Mutating a minibinder against an OsmC family peroxiredoxin

The binder covered a mostly helical surface of its target, an OsmC family peroxiredoxin from Bacteroidota. A helical stretch near the target's N-terminus ran through the middle of the site, flanked by a loop and by a patch of hydrophobic and basic side chains from later helices. The binder was a 66-residue protein with three helices and a short tail. All structures and binding effects here were computed; no binder was made or measured.

Target sequence: METLQKTTNGVDINRLQGTIKAIEETPSIADFKFSASNRWIDGAYNVSSIKGFFGACQEDASREESFSLIADEPEILLGTNNGPNPTETLLHALASCITTTLVYHAAAKGIPLKSVSSTYEGDLDLHGFLALDLNVDPGFKVIRIKFEIEGEEELSMRQKQRLLDVGRQFSPVHSMISKAVPLEVVLN

Starting binder sequence: DRRRRVRRARRAYLDALARLERLRRRGEDVKEATREVWDAFYAYIDAYGHSPDELAAFMDRITPDL

The two are predicted to dock like this:
């Protein structure tokens, strides 16, 4: 229907602005809650389901079916290698979040992008995960990220760095990983 | 004018929210009312129209070096 809609980087600029202004006038629109559920199946294989969310003061009903995300492990970690493992999926979530944030900010500044790509590596020591050494943390010791950014018009290295800095600064997933978010866990 | 359109669209959105809340409190089916709230929300954000100067000014406050 809106084939003549103004977009930059595939982002609807008019709706981006409208959303910002609506939030400025009615701050409760910005209160969002995202949800997921998980079911263990067998061994390393488990499935998460994502469907509803709360936002703009209401529950979303636009998704007729859930998104399903599977987790597994490689065979060396006793899985069936039928899906990425949880730490690999965390790298995907981080990559997706930084990229979307970067692309949206570039679009809002009127900067058309030709390509954005990135690679992610995380170092993990299984002594922690397997509880073989209680002084070893089970999580990634470090995540290394490399970005390549190309504009439709040439961008200086300073401009590329600023885009990346903004992509990191305003990325929810980047924030949760770098600052540790509180977890509240209960057993029912 | 644009201001009047925005005010009307915002009121329609808030009215749709109020209707949805009344149905939820009564335990009634909310599927249609939920869809109507989303339609009103998108009409509300669309009512602001195109204003590239205002978006650029907002972005300049956040990322002035970009």

At the start, binder helices 1 and 2 met the target loop around Ala56 and Gln58 and the target's helical stretch from Arg15 to Ile29. Helix 3 and the tail reached from target Gln17 and Ile20 to the patch around target His105, Lys109 and Arg162. Each variant was built from the running best, initially this design, and compared with it.

1. Binder Met59 to Leu, in helix 3, was predicted to diminish binding. Methionine had rested against target His105, Ala108 and Lys109, whereas leucine kept only Ala108. Nearby, binder Ile62 lost target Phe170, and the tail's contacts rearranged. The shorter, branched side chain probably spanned this patch less well, and Met59 stayed.

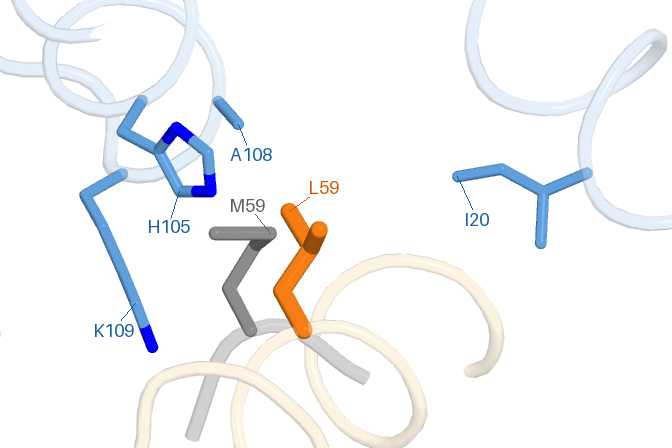
Binder Met59 to Leu, with the old side chain in gray, the new one in orange, and target Ile20, His105, Ala108 and Lys109 in blue. Dashes in these pictures mark polar contacts in a single prediction; only those that persist from model to model count as bonds in the text.

2. Binder Tyr44 to Ala, in helix 2, ranked far lower. The tyrosine had lain against target Ala22, whose small side chain leaves room for a large ring. The variant could not be placed reliably on the target, so its contacts were unknown. The ring may have supported the interface, the binder's own fold or both, and it was retained.

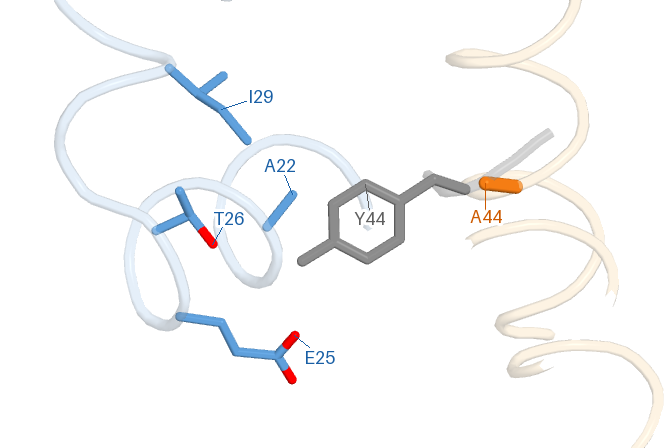
Binder Tyr44 to Ala, shown with target Ala22, Glu25, Thr26 and Ile29.

3. Binder Leu20 to Ala, in helix 1, was expected to enhance affinity. Leucine had only grazed target Gln58, and alanine made no lasting contact, although binder Thr34 now met target Asp60. Removing bulk may have let the binder settle against the target loop, but the contacts at position 20 did not themselves explain the gain. Ala20 entered the running best.

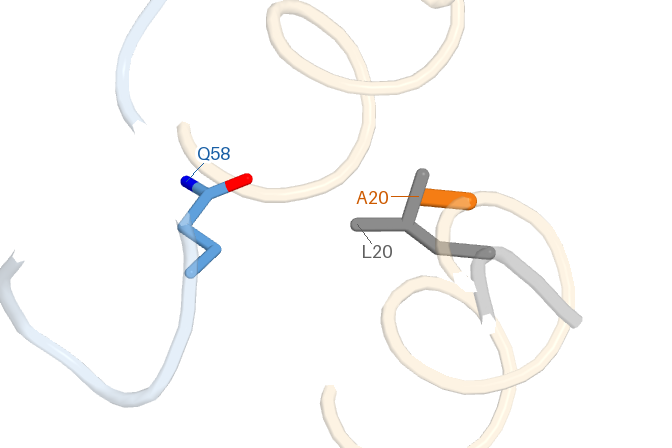
Binder Leu20 to Ala, shown with target Gln58.

4. Binder Gly49 to Leu, in the loop between helices 2 and 3, ranked lower. Glycine had scarcely reached target Gln17, while leucine packed against target Thr3 and Asn14. However, neighboring binder His50 lost its hydrogen bond and packing with that same Asn14. The added bulk may have displaced a useful polar contact or strained a turn suited to glycine. Gly49 was kept.

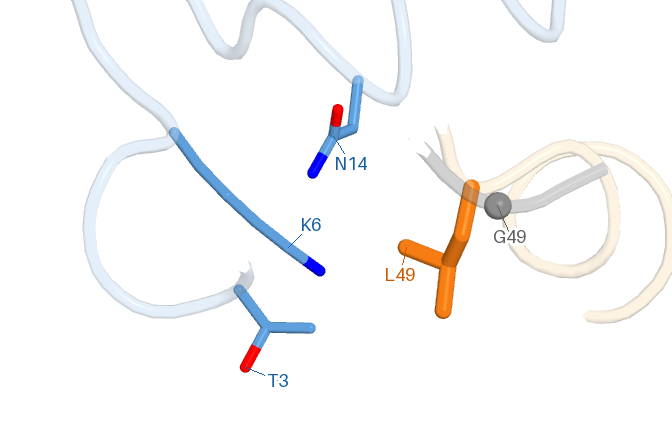
Binder Gly49 to Leu, with target Thr3, Lys6 and Asn14.

5. Together, binder Leu17 to Glu in helix 1, Leu55 to Phe in helix 3 and Asp65 to Glu in the tail were predicted to diminish binding sharply. Glu17 kept target Cys57 but lost Gln58, and Glu65 gave up the salt bridge to target Arg158. Phe55 added target Ile13, Leu16 and Ile20 to the leucine's contacts with Gln17 and Ala108. That broader packing did not rescue the combination, though no single mutation could be blamed. None was carried forward.

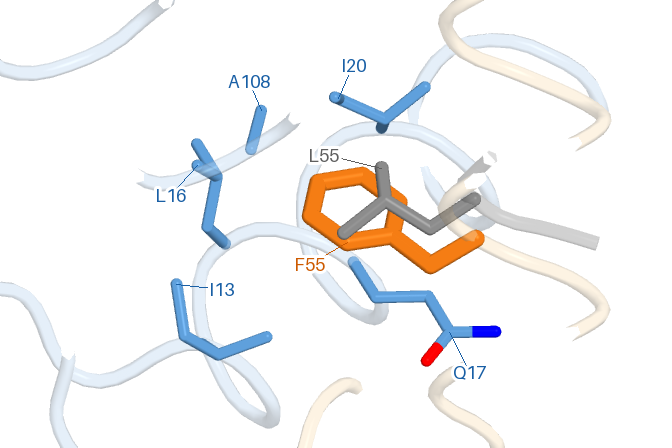
Binder Leu55 to Phe, with target Ile13, Leu16, Gln17, Ile20 and Ala108.

6. A variant combining binder Leu17 to Gln, Tyr42 to Asp and Asp65 to Glu ranked far lower. Leu17 had touched target Cys57 and Gln58, Tyr42 in helix 2 had lain against target Arg15, and Asp65 had paired with target Arg158. No dependable bound arrangement emerged for comparison. Replacing packing side chains with more polar ones was a plausible but unproven cause, and the set was dropped.

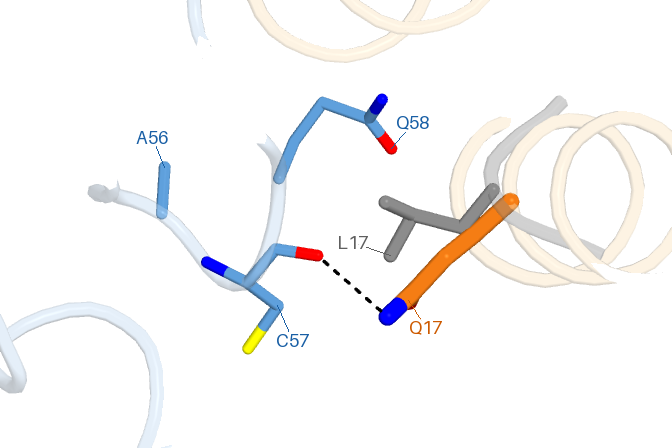
Binder Leu17 to Gln, with target Ala56, Cys57 and Gln58.

7. Binder Thr34 to Ser, Val37 to Thr and Phe41 to Tyr, all in helix 2, were predicted to boost binding. Ser34 gave up packing on target Asp60 and Ala61 and only brushed Gln58 and Glu59. Thr37 still met target Gln58, and Tyr41 still covered target Ile29 and Ala56. Elsewhere, binder Tyr44 gained a hydrogen bond to target Thr26. These conservative changes may have adjusted how the helix sat on a partly polar surface, but their effects were not separated here. All three joined the running best.

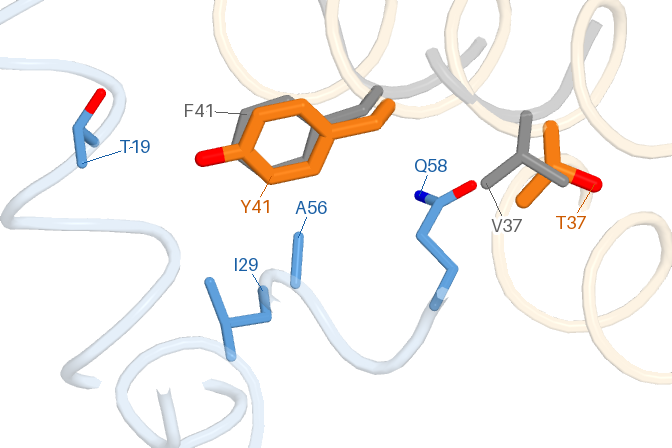
Binder Phe41 to Tyr and Val37 to Thr, with target Thr19, Ile29, Ala56 and Gln58.

8. With binder Met59 to Phe, the design ranked higher. The ring kept target His105 and Ala108 and exchanged Lys109 for Ile20. In the tail, binder Thr63 gained a hydrogen bond to target His105, and binder Asp65 formed a salt bridge with target Arg162. A broad, nonpolar ring apparently bridged the target helices in a way that leucine had not. Phe59 was carried forward.

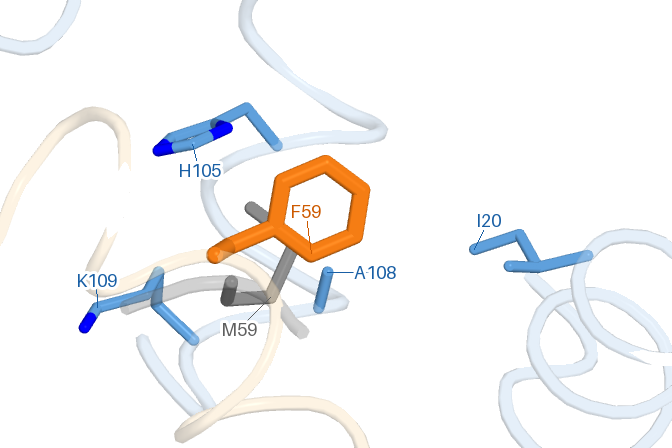
Binder Met59 to Phe, with target Ile20, His105, Ala108 and Lys109.

9. Binder Leu55 to Ala, Phe59 to Tyr and Leu66 to Lys were expected to reduce affinity greatly. Leu55 had by now been covering target Ile13, Leu16, Gln17 and Ala108, but alanine hardly reached Gln17. Tyr59 traded target His105 for Leu16. At the tail's tip, Leu66 had nestled among target Ile111, Gln159, Arg162 and Leu163, whereas lysine only skimmed the like-charged Arg162. Lost hydrophobic packing probably contributed, with each mutation's share unknown. The running best was unchanged.

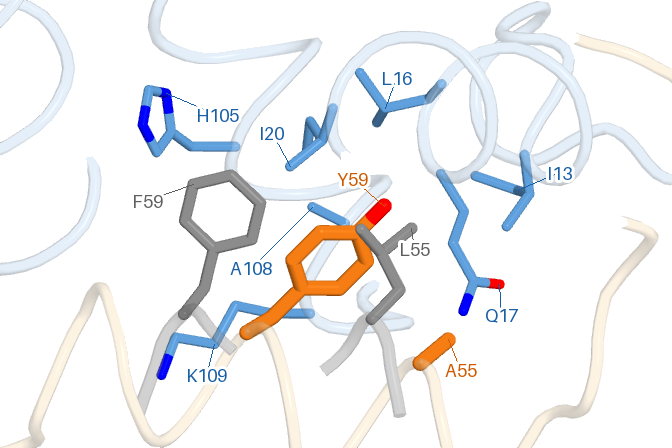
Binder Phe59 to Tyr and Leu55 to Ala, with target residues including Ile13, Leu16, Ile20, His105 and Ala108.

10. The reversion of binder Thr37 to Val ranked about the same. Both similarly shaped side chains lay against target Gln58, and binder Ser34 gained hydrogen bonding to that residue. The threonine hydroxyl thus seemed dispensable, suggesting that the gain in variant 7 owed more to Ser34, Tyr41 or both. Thr37 remained.

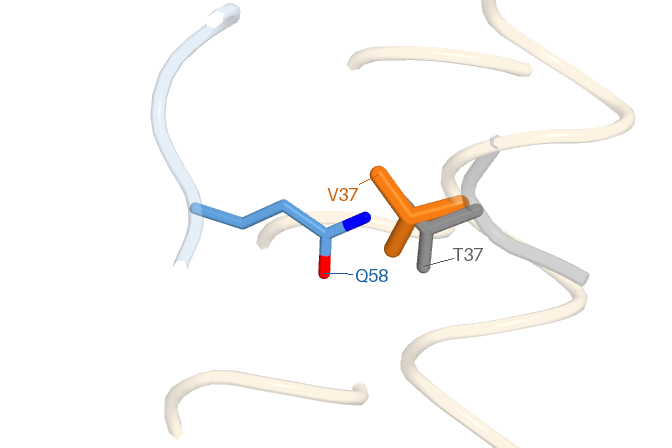
Binder Thr37 to Val, shown with target Gln58.

11. Combining binder Arg10 to Ser in helix 1, Ile45 to Ser in helix 2 and Leu55 to Met was predicted to diminish binding severely. Ser10 lost the arginine's packing on target Glu25 and its hydrogen bond to Thr26. Ser45 kept target Gly18 but replaced packing on Arg15 with hydrogen bonds to Arg15 and Thr19. Met55 left target Leu16 and Ala108 and picked up Asn14. The new hydrogen bonds apparently could not offset the combined losses, and the variant was set aside.

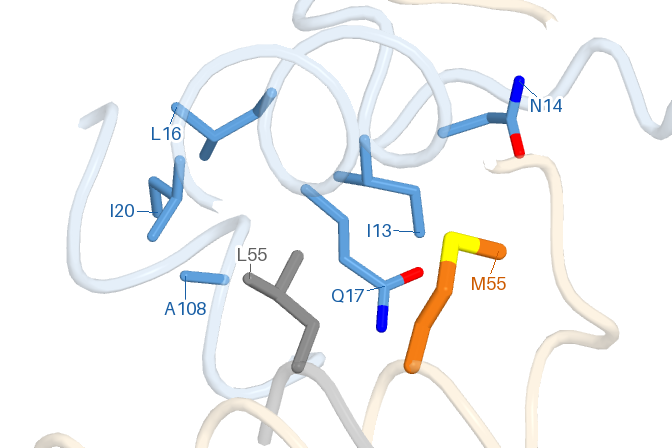
Binder Leu55 to Met, with target Ile13, Asn14, Leu16, Gln17, Ile20 and Ala108.

12. Binder Lys31 to Asn, in helix 2, was expected to leave affinity essentially unchanged. The lysine's salt bridge to target Glu64 disappeared, and asparagine found no stable partner. An ion pair at the edge of a site competes with water, which may explain why this one mattered little. Lys31 stayed.

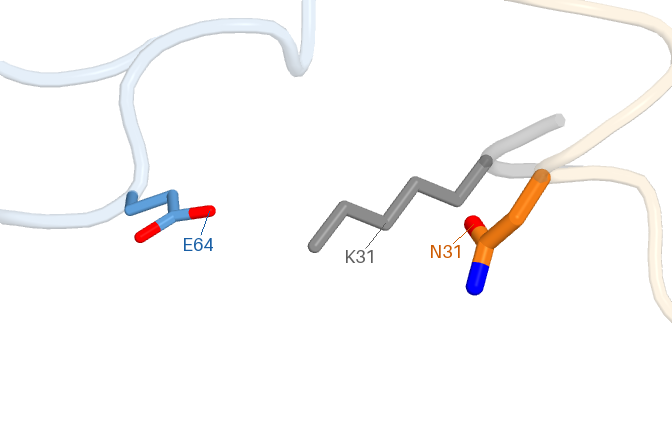
Binder Lys31 to Asn, shown with target Glu64.

13. Binder Glu54 to Ser, in helix 3, was expected to reduce affinity. Glutamate had formed a salt bridge with target Lys21, while serine made only glancing contact with target Gln17. Adjacent binder Leu55 also slipped off target Leu16 and Ala108. This charge pair may have helped position the helix for hydrophobic packing, and Glu54 was retained.

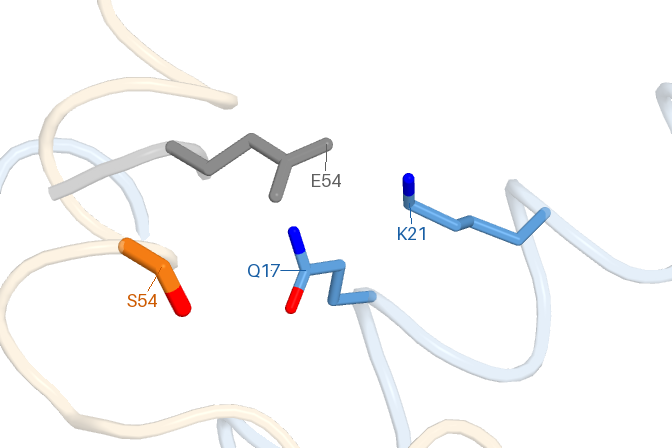
Binder Glu54 to Ser, with target Gln17 and Lys21.

14. On its own, binder Leu55 to Tyr ranked lower. Of the leucine's target partners, Ile13, Leu16, Gln17 and Ala108, tyrosine kept only Ile13. Binder Phe59 lost target Ile20 and His105, and the salt bridge from binder Glu54 broke. The larger, polar-tipped ring seemed to shift helix 3 out of place. Leu55 was kept.

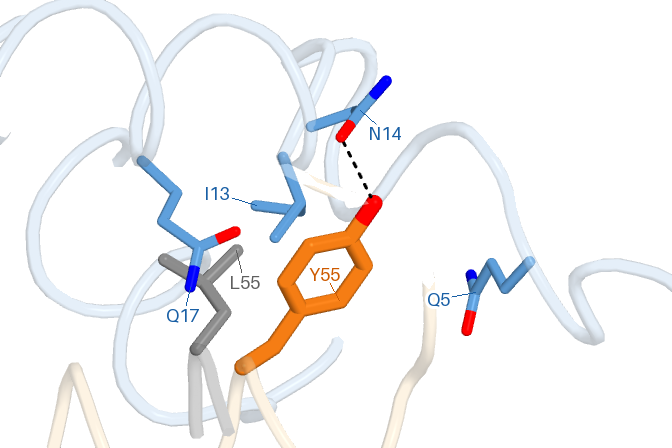
Binder Leu55 to Tyr, with the old binder overlaid on the new pose and target Gln5, Ile13, Asn14 and Gln17 drawn.

15. Binder Ile45 to Leu, Phe59 to Thr and Ile62 to Asp together ranked far lower. Leu45 held target Gly18 but lost Arg15. Thr59 contacted target Lys109 in place of Ile20, His105 and Ala108. In helix 3, Ile62 had leaned on target His105 and Phe170 and made a backbone hydrogen bond to Arg162, which aspartate merely grazed. Small polar side chains probably covered this patch poorly, although the mutations were not isolated. None was adopted.

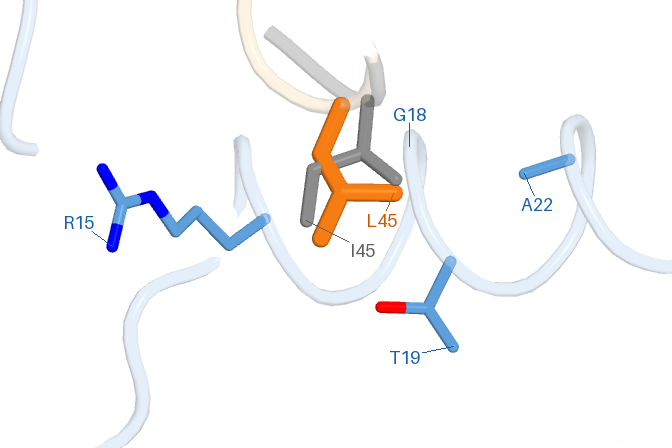
Binder Ile45 to Leu, with target Arg15, Gly18, Thr19 and Ala22.

16. Binder Leu55 to Val, with Thr63 to Ser and Leu66 to Ile in the tail, was predicted to leave binding about the same. Val55 touched only target Ile13 and Asn14. Ser63 lost target His105 but kept its backbone hydrogen bond to Lys109, and Ile66 preserved packing on target Ile111, Gln159 and Leu163. Binder Glu54, Phe59 and Ile62 lost target Lys21, His105 and Phe170, respectively, so those contacts were not indispensable. New packing by binder Phe58 on target Gln17 and Lys21 may have compensated. The running best stood.

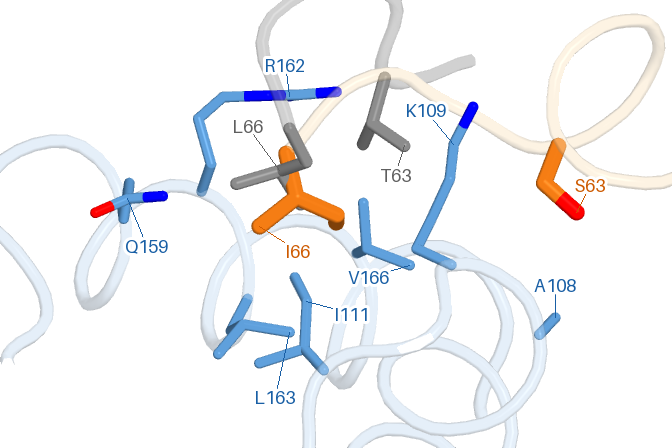
Binder Leu66 to Ile and Thr63 to Ser, with target residues including Lys109, Ile111, Gln159, Arg162 and Leu163.

The overall best was variant 8, which carried Leu20 to Ala, Thr34 to Ser, Val37 to Thr, Phe41 to Tyr and Met59 to Phe. It ranked far higher than the starting binder, and its interface was predicted with confidence.

Final binder sequence: DRRRRVRRARRAYLDALARAERLRRRGEDVKEASRETWDAYYAYIDAYGHSPDELAAFFDRITPDL

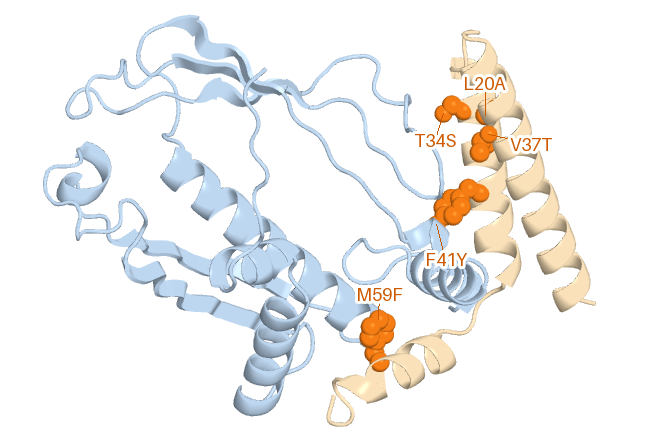
The whole final complex, with the target in pale blue, the binder in pale orange and side chains that differ from the start as orange spheres.

Along helices 1 and 2, the predictions favored keeping tyrosine at binder position 44, over target Ala22, and using a small alanine at position 20, near the target loop. Binder Ser34 and Tyr41 were favored as part of a set, while position 37 accepted threonine or valine and position 31 did not need its charge. Binder Arg10, Leu17, Tyr42 and Ile45 looked worth preserving, though they were changed only in combinations. Binder Tyr13 and Trp38 also held the target loop but were never varied.

In helix 3 and the tail, the predictions favored well-fitted nonpolar side chains: phenylalanine at 59 to span target Ile20, His105 and Ala108, leucine at 55 (or valine, in one combination), and, on evidence from combined mutations, isoleucine at 62 and leucine or isoleucine at 66. They also favored glutamate at 54, opposite target Lys21. The single mutations they disfavored placed alanine at binder position 44, leucine at 49 or 59, serine at 54 or tyrosine at 55. They weighed heavily against every combination that put a charged side chain in place of a hydrophobic packing residue.